How does a nanobody grip a helical surface on which greasy side chains lie among charged and hydroxyl-bearing ones? Covering the former is generally favorable, but burying the latter costs them their water, so they need new partners. The target here is a double-stranded DNA-binding domain protein from Candidatus Micrarchaeota, possibly a single domain of it.

Target sequence: MSEEEELEQIKKKKLEAKKANEQLKATLRVALEEGAYNRIMNVAVANEELYLTAAKNVLVYYKRTGRKMNEVDLLSLLRAIKEQTETKTTITFHKK

Starting nanobody: EVQLVESGGGLVQAGGSLRLSCVASGINIGTSPMAWYRQPPGNERDWVATIASSTIDYADSVKGRFTVSRDNAKNTLYLQMNSLEPEDTATYYCWDFVRDIWGQGTLVTVSS

Predicted complex (target, then binder):
């Protein structure tokens, strides 16, 4: 694969990622009540990994319930995700 | 190890009641969103109910007959099933949204 072909693939991947992110934001606006949407958009700026994990869960919740997730439930979800990350880190240190 | 273990299934006559339990170990389920699903014989897994921090939602087919609750002191999720119908026959699973883990399931058979 030539260097020019590699650069073109990188450009295509960046465009696809931008389009996917815009589609995700639009879907989240449908799946979240206003306060929750504003909250998760702040998370997207501060912590991309937490944002993407929470977004996945929001979409599953919406698909199953037909209900926009409110801010209280989103905050509880975010706390649970953060607790999961902290538990895995602790377990990894002790087992290694 | 993180596990969800369902129990309380069995054979019951139509119109009867059962209470299912889902005991979590290795994690604290707290206020984390949790769900009950069921898989009727030969069919796909269907959503039954979801419990979040401030909301509880039910599938239309079980609304008014099934009640979800949790007991954080026992780290346990419950499904109270009343007025059971033969169509409720299925293997029932609990599911943790955040960790994306399922229990092994408990079989409920409702005879006519």
């Amino acid at each position: 694969m030539s260097e020019e072909e590699e650069l073109e693939q990188i450009k295509k991947k960046k465009l696809e990622a931008k389009k996917a992110n815009e589609q995700l934001k639009a879907t989240l606006r449908v799946a979240l009540e206003e306060g929750a949407y504003n909250r998760i958009m702040n998370v997207a700026v501060a912590n991309e990994e937490l944002y993407l994990t929470a977004a996945k869960n929001v979409l599953v919740y919406y698909k199953r319930t037909g209900r926009k997730m409110n801010e209280v439930d989103l905050l509880s979800l975010l706390r649970a995700i953060k607790e999961q990350t902290e538990t895995k880190t602790t377990i990894t240190f002790h087992k290694k | 190890e993180v596990q969800l273990v369902e129990s309380g299934g069995g054979l019951v006559q139509a119109g009867g009641s059962l209470r299912l339990s889902c005991v979590a170990s290795g994690i604290n389920i707290g206020t984390s969103p949790m769900a009950w699903y069921r898989q009727p014989p030969g069919n796909e897994r269907d959503w039954v109910a979801t419990i979040a921090s401030s909301t509880i939602d039910y599938a239309d087919s079980v609304k008014g007959r099934f009640t979800v609750s949790r007991d954080n002191a026992k780290n346990t999720l419950y499904l109270q099933m009343n007025s059971l119908e033969p169509e409720d026959t299925a293997t029932y699973y609990c599911w943790d949204f955040v960790r994306d883990i399922w229990g092994q399931g408990t079989l409920v058979t409702v005879s006519s």

However plausible, the structures and binding effects described here are computed, not measured. Residues are numbered sequentially along each chain, without an antibody scheme. Each mutant is made from and compared with the running best, initially the starting nanobody.

Ser53 in the binder's CDR2 lies against target Asp73 and hydrogen-bonds to it through the backbone. What follows from changing serine 53 to proline?

Prediction: The mutant is far less likely to bind, by the model, and has no reliable placement on the target. Proline lacks an amide hydrogen and restricts the backbone, which this version of the nanobody may be unable to accommodate.

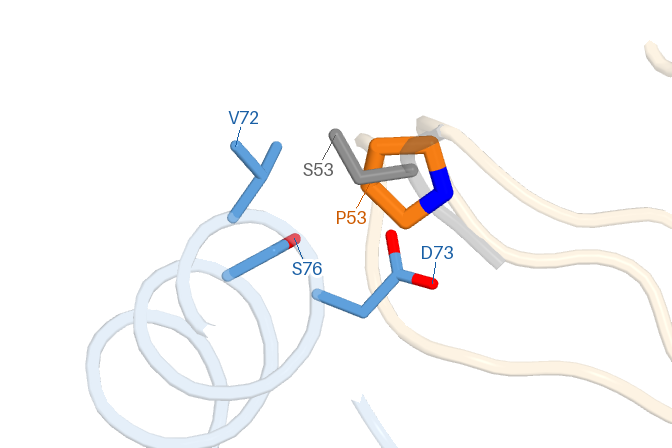
Serine 53 (old side chain, gray) to proline (new side chain, orange), with target Val72, Asp73 and Ser76 (blue). These views use one predicted model apiece and draw its polar contacts as dashes; only those that persist from model to model count as bonds in the text.

In CDR1, Pro33 rests on target Leu77. How does proline 33 to valine fare?

Prediction: It underperforms in silico, and the bound arrangement is uncertain. Valine is also nonpolar, so the loss may reflect the shape or rigidity of the proline ring.

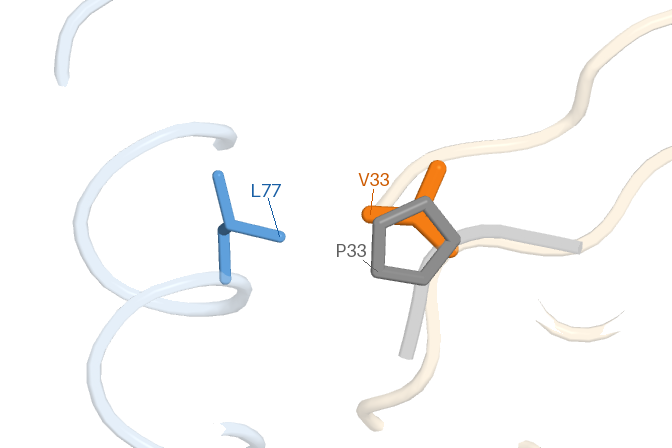
Proline 33 to valine, beside target Leu77.

Ala52 of CDR2 sits against target Asp73. What does alanine 52 to threonine do?

Prediction: Binding becomes much less likely, by the model, with no trustworthy complex to inspect. A hydroxyl and a branch close to the backbone may both suit this spot poorly.

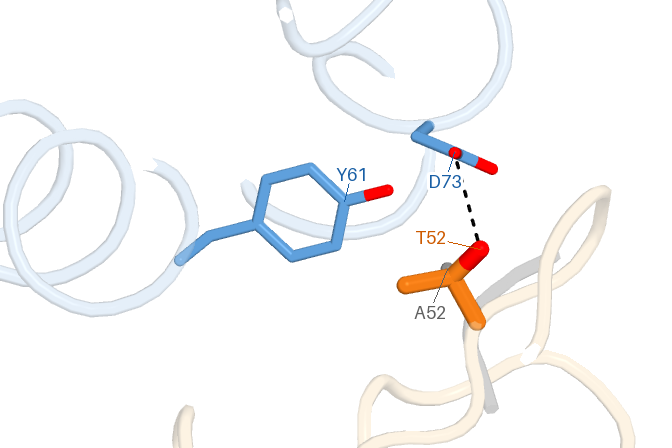
Alanine 52 to threonine, with target Tyr61 and Asp73.

Thr55 in CDR2 hydrogen-bonds to target Tyr61 and Asp73 and leans on target Arg67. What comes of threonine 55 to valine?

Prediction: This mutant underperforms badly in silico and finds no convincing position. Valine keeps nearly the same shape but replaces the hydroxyl with a methyl, which suggests that the hydrogen bonding matters.

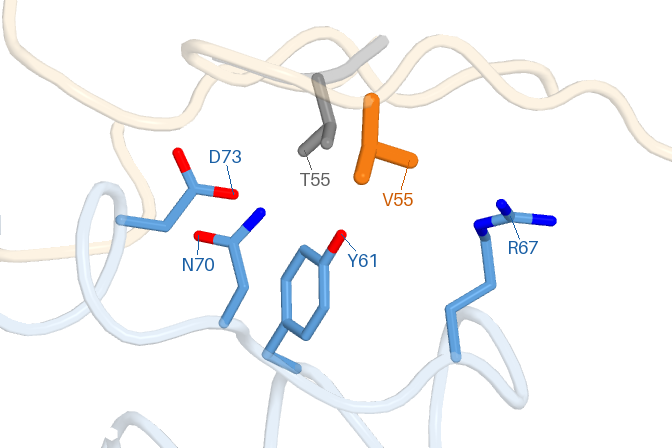
Threonine 55 to valine, among target Tyr61, Arg67, Asn70 and Asp73.

Ser32 in CDR1 only grazes target Ala80. Does serine 32 to alanine make a difference?

Prediction: The two designs are about level in silico. Alanine brushes Ala80 just as lightly, so the hydroxyl seems dispensable. Serine stays.

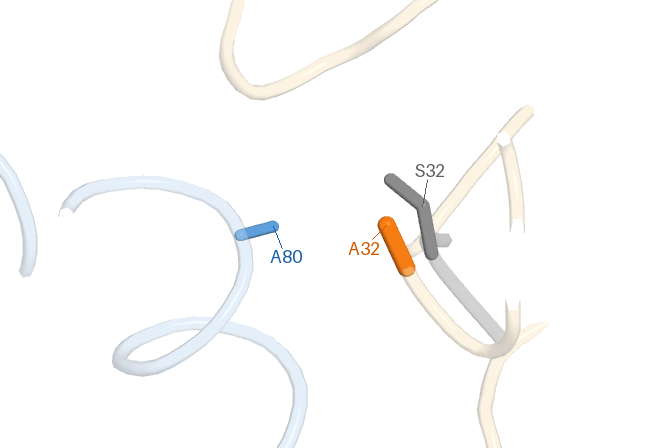
Serine 32 to alanine, near target Ala80.

Phe97 in CDR3 lies against target Val60 and Tyr61. What is the effect of phenylalanine 97 to tryptophan?

Prediction: By the model, the mutant is less likely to bind. Its contacts cannot be assigned with confidence, but the double ring may be too bulky here.

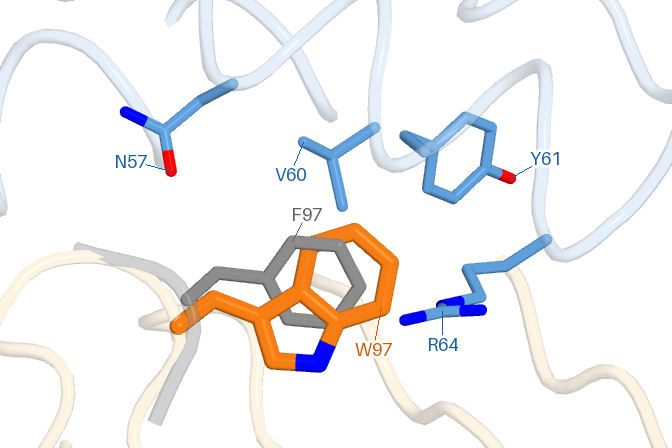
Phenylalanine 97 to tryptophan, with target Asn57, Val60, Tyr61 and Arg64.

The binder's Ser32 still has its faint contact with target Ala80. What about serine 32 to glycine?

Prediction: The mutant outperforms the starting nanobody in silico and becomes the running best. Gly32 merely skims target Ser76 and Ala80, so its contacts do not explain the gain. Glycine may permit a loop conformation that serine and alanine both resist.

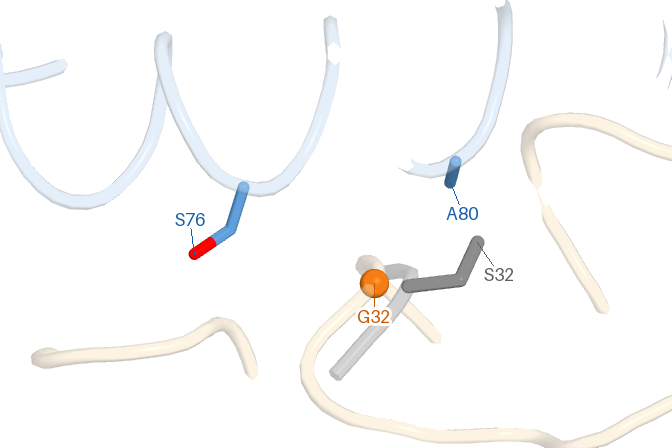
Serine 32 to glycine, near target Ser76 and Ala80.

With Gly32 in place, binder Ser53 keeps its contact and backbone hydrogen bond with target Asp73 and also bonds to target Ser76. How does serine 53 to proline fare in this setting?

Prediction: It is about as likely to bind as the running best, by the model, and is not kept. Pro53 gives up Asp73 and rests on Ser76, while binder Thr31 moves its hydrogen bond from target Ser76 to Glu83. Only Gly32 separates this mutant from the earlier proline one, so a more pliable CDR1 may absorb the strain.

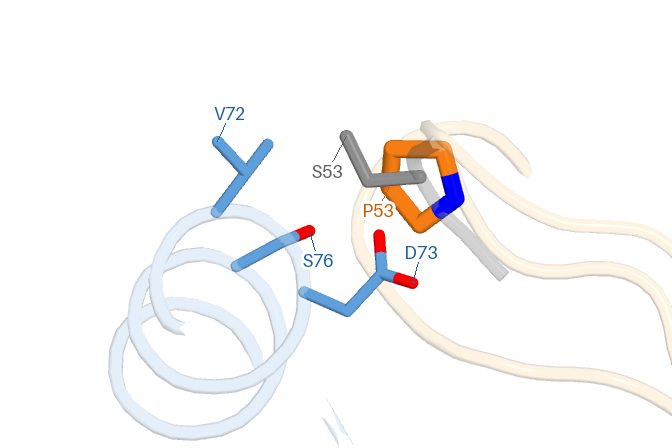
Serine 53 to proline, with target Val72, Asp73 and Ser76.

Binder Ala52 still touches target Asp73. What results from alanine 52 to asparagine?

Prediction: The mutant underperforms in silico. Asn52 stays against Asp73, but binder Thr31 loses its bond to target Ser76, and binder Thr55 loses its bond to target Tyr61 and its contact with Arg67. The amide gains no hydrogen bond to the target and may unsettle its neighbors.

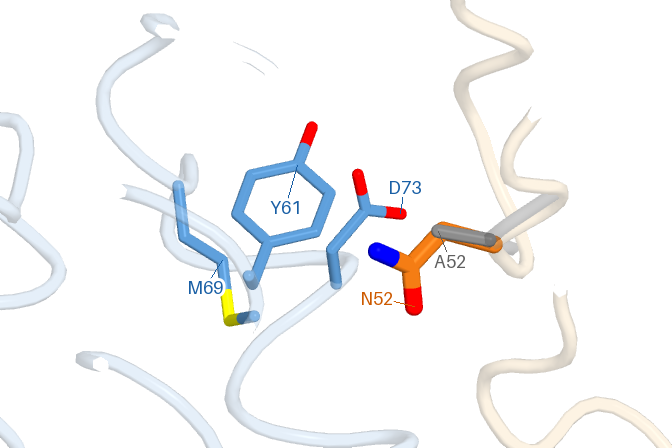
Alanine 52 to asparagine, with target Tyr61, Met69 and Asp73.

Binder Pro33 has target Leu77 as its partner. What happens on changing proline 33 to phenylalanine?

Prediction: The model makes binding less likely. The ring reaches target Tyr61, Met69, Asp73, Ser76 and Leu77, and binder Asp57 gains a hydrogen bond to Tyr61, while binder Thr31 loses its bond to Ser76. As with valine, giving up proline's constraint may be costly, even with this wider contact.

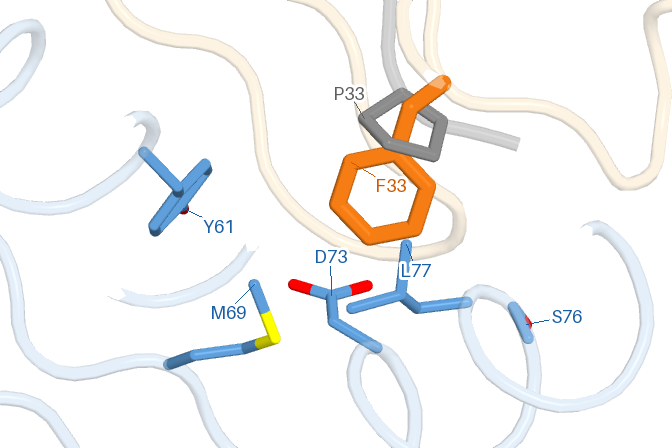
Proline 33 to phenylalanine, among target Tyr61, Met69, Asp73, Ser76 and Leu77.

Asp57 in CDR2 lies against target Thr65 and Arg67, forming a salt bridge with the arginine. What does aspartate 57 to phenylalanine bring?

Prediction: It underperforms by a wide margin in silico, leaving no dependable picture of the complex. The ring cannot form the salt bridge and may also crowd the site.

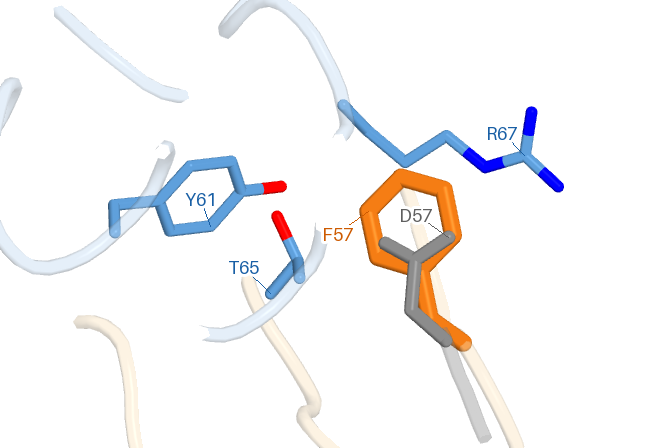
Aspartate 57 to phenylalanine, with target Tyr61, Thr65 and Arg67.

Starting from the same contacts with target Thr65 and Arg67, how does aspartate 57 to alanine do?

Prediction: This mutant is less likely to bind, by the model. Ala57 touches only Thr65, and binder Thr55 lets go of target Tyr61 and Arg67. Since small and large neutral replacements both lose ground, the negative charge probably matters.

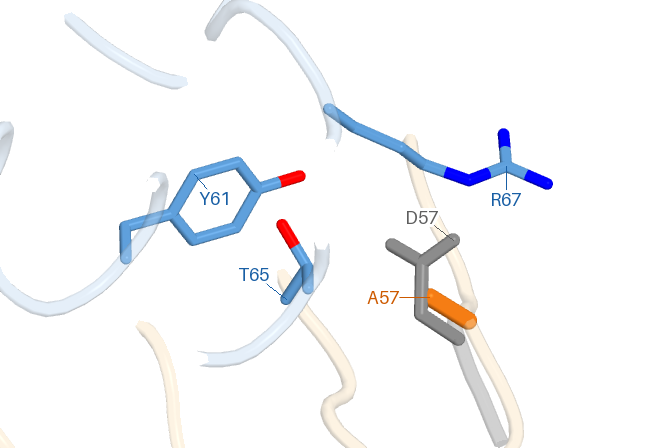
Aspartate 57 to alanine, with target Tyr61, Thr65 and Arg67.

Binder Phe97 covers target Val60 and Tyr61. What follows from phenylalanine 97 to methionine?

Prediction: Little changes in silico, and phenylalanine stays. Methionine reaches the same target residues, suggesting that a flexible chain can stand in for the aromatic ring.

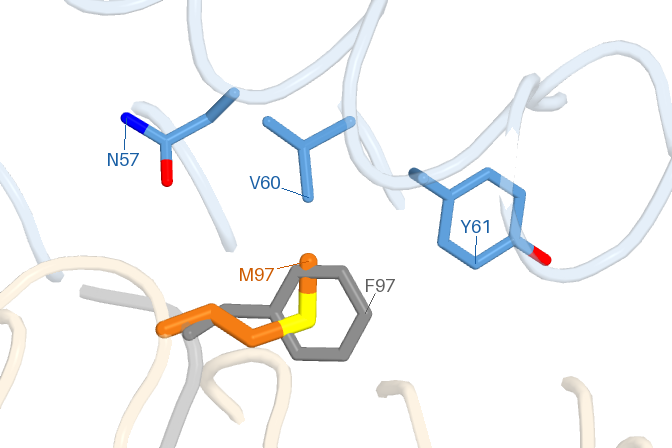
Phenylalanine 97 to methionine, beside target Asn57, Val60 and Tyr61.

Ser54 in CDR2 hydrogen-bonds to target Asn70 and Asp73, adds a backbone bond to Asp73, and touches target Val72. How does serine 54 to leucine turn out?

Prediction: By the model, binding is far less likely, and no clear docking emerges. Leucine probably removes the hydroxyl's bonds while pushing nonpolar bulk against polar groups.

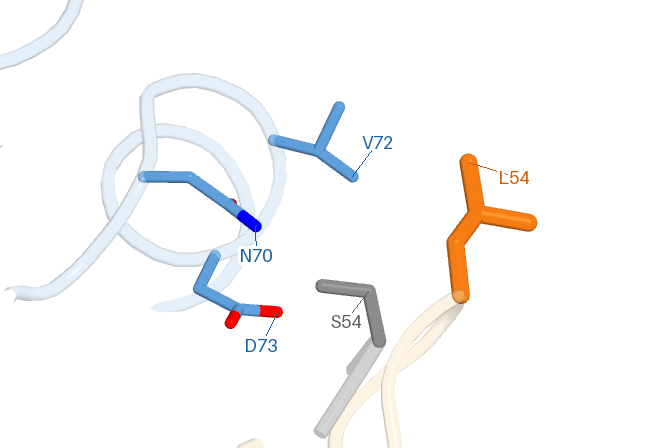
Serine 54 to leucine, with target Asn70, Val72 and Asp73.

The contact of binder Ala52 remains target Asp73. What is the effect of alanine 52 to leucine?

Prediction: The mutant outperforms the running best in silico, so Leu52 is carried forward with Gly32. Leucine keeps Asp73 and extends to target Tyr61 and Met69. Binder Asp57 now touches and hydrogen-bonds to Tyr61, while binder Thr55 loses its bond to that tyrosine and binder Thr50 leaves target Thr65. Leucine plausibly fills a nonpolar recess for which threonine is too short and asparagine too polar.

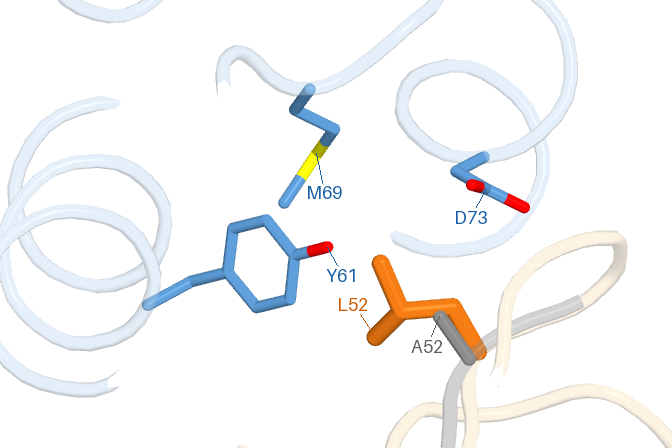
Alanine 52 to leucine, with target Tyr61, Met69 and Asp73.

Binder Phe97 still meets target Val60 and Tyr61. What does phenylalanine 97 to glutamine do?

Prediction: The mutant is more likely to bind, by the model, and becomes the running best. Gln97 leaves Tyr61, stays against Val60, and hydrogen-bonds to both the backbone and the side chain of target Asn57. It seems to combine a slim chain like methionine's with a polar tip that finds partners.

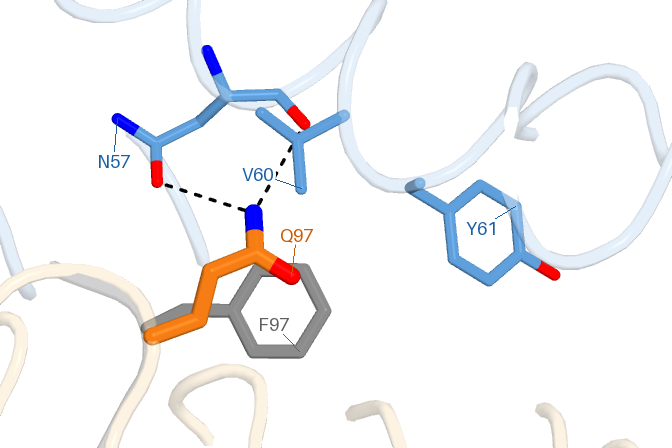
Phenylalanine 97 to glutamine, beside target Asn57, Val60 and Tyr61.

Binder Ser53 now hydrogen-bonds to target Ser76 and, through its backbone, to target Asp73. What comes of serine 53 to tyrosine?

Prediction: The result is roughly a tie in silico, and serine is retained. Tyr53 keeps the backbone bond and lies along target Val72 and Ser76. Its own bond to Ser76 is gone, but the backbone of binder Thr31 gains one, so the changes may cancel.

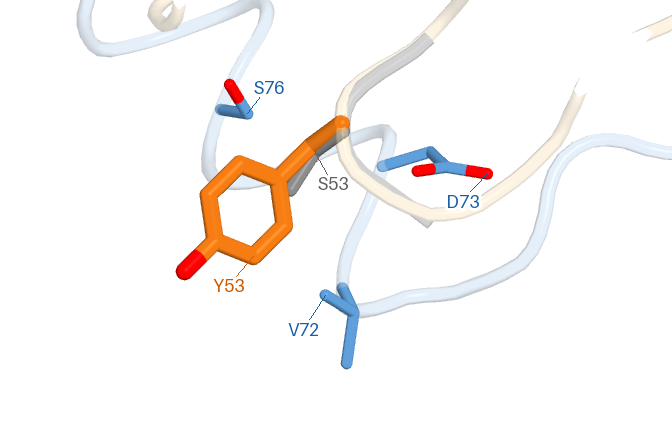
Serine 53 to tyrosine, with target Val72, Asp73 and Ser76.

Asn28 in CDR1 makes no lasting contact with the target. Does asparagine 28 to threonine matter?

Prediction: Binding is about equally likely, by the model, and the mutation is not kept. Threonine also stays clear of the target, which probably explains the indifference.

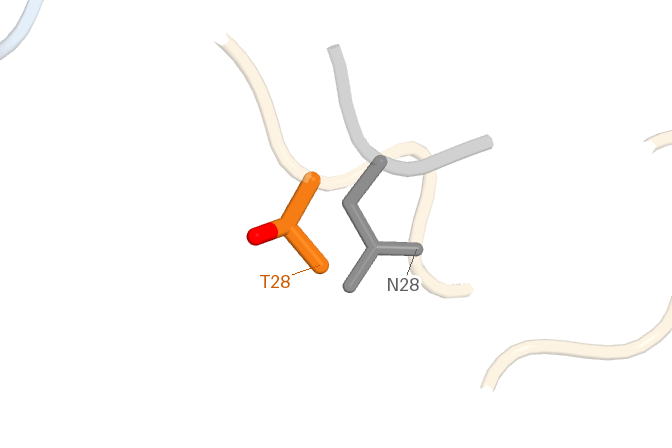
Asparagine 28 to threonine, with no target residue near enough to draw.

The overall best design combines serine 32 to glycine, alanine 52 to leucine and phenylalanine 97 to glutamine. It far outperforms the starting nanobody in silico, and its interface is predicted with confidence.

Final sequence: EVQLVESGGGLVQAGGSLRLSCVASGINIGTGPMAWYRQPPGNERDWVATILSSTIDYADSVKGRFTVSRDNAKNTLYLQMNSLEPEDTATYYCWDQVRDIWGQGTLVTVSS

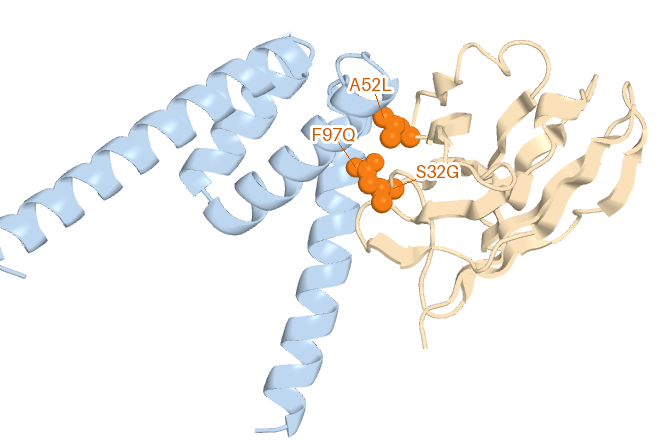
The whole final complex, with the target pale blue, the binder pale orange and the side chains that differ from the start as orange spheres.

Against this target, the predictions favor a CDR2 that pairs polar anchors with a nonpolar filling. That means small hydroxyl side chains at binder positions 54 and 55 for target Asp73, aspartate at 57 for target Arg67, and leucine at 52 for target Tyr61 and Met69. In CDR1 they favor glycine at 32 and proline at 33, the latter against target Leu77. In CDR3 they favor glutamine at 97, which reaches target Asn57 while touching Val60.

Other modelled contacts persist but are untested by mutation. Binder Thr31 bonds to target Ser76, binder Tyr37 and Trp47 meet target Arg64, binder Thr50 meets target Tyr61, binder Trp95 covers target Val60, and binder Val98 covers target Ala80 and Ile81.

Binder position 28 accepts threonine, and position 53 is tolerant in designs carrying Gly32. The predictions argue against nonpolar replacements at 54, 55 and 57, threonine or asparagine at 52, valine or phenylalanine at 33, and tryptophan at 97. Touching more of the target is not enough, and the favored side chains are those that suit both the surface they face and the loop that holds them.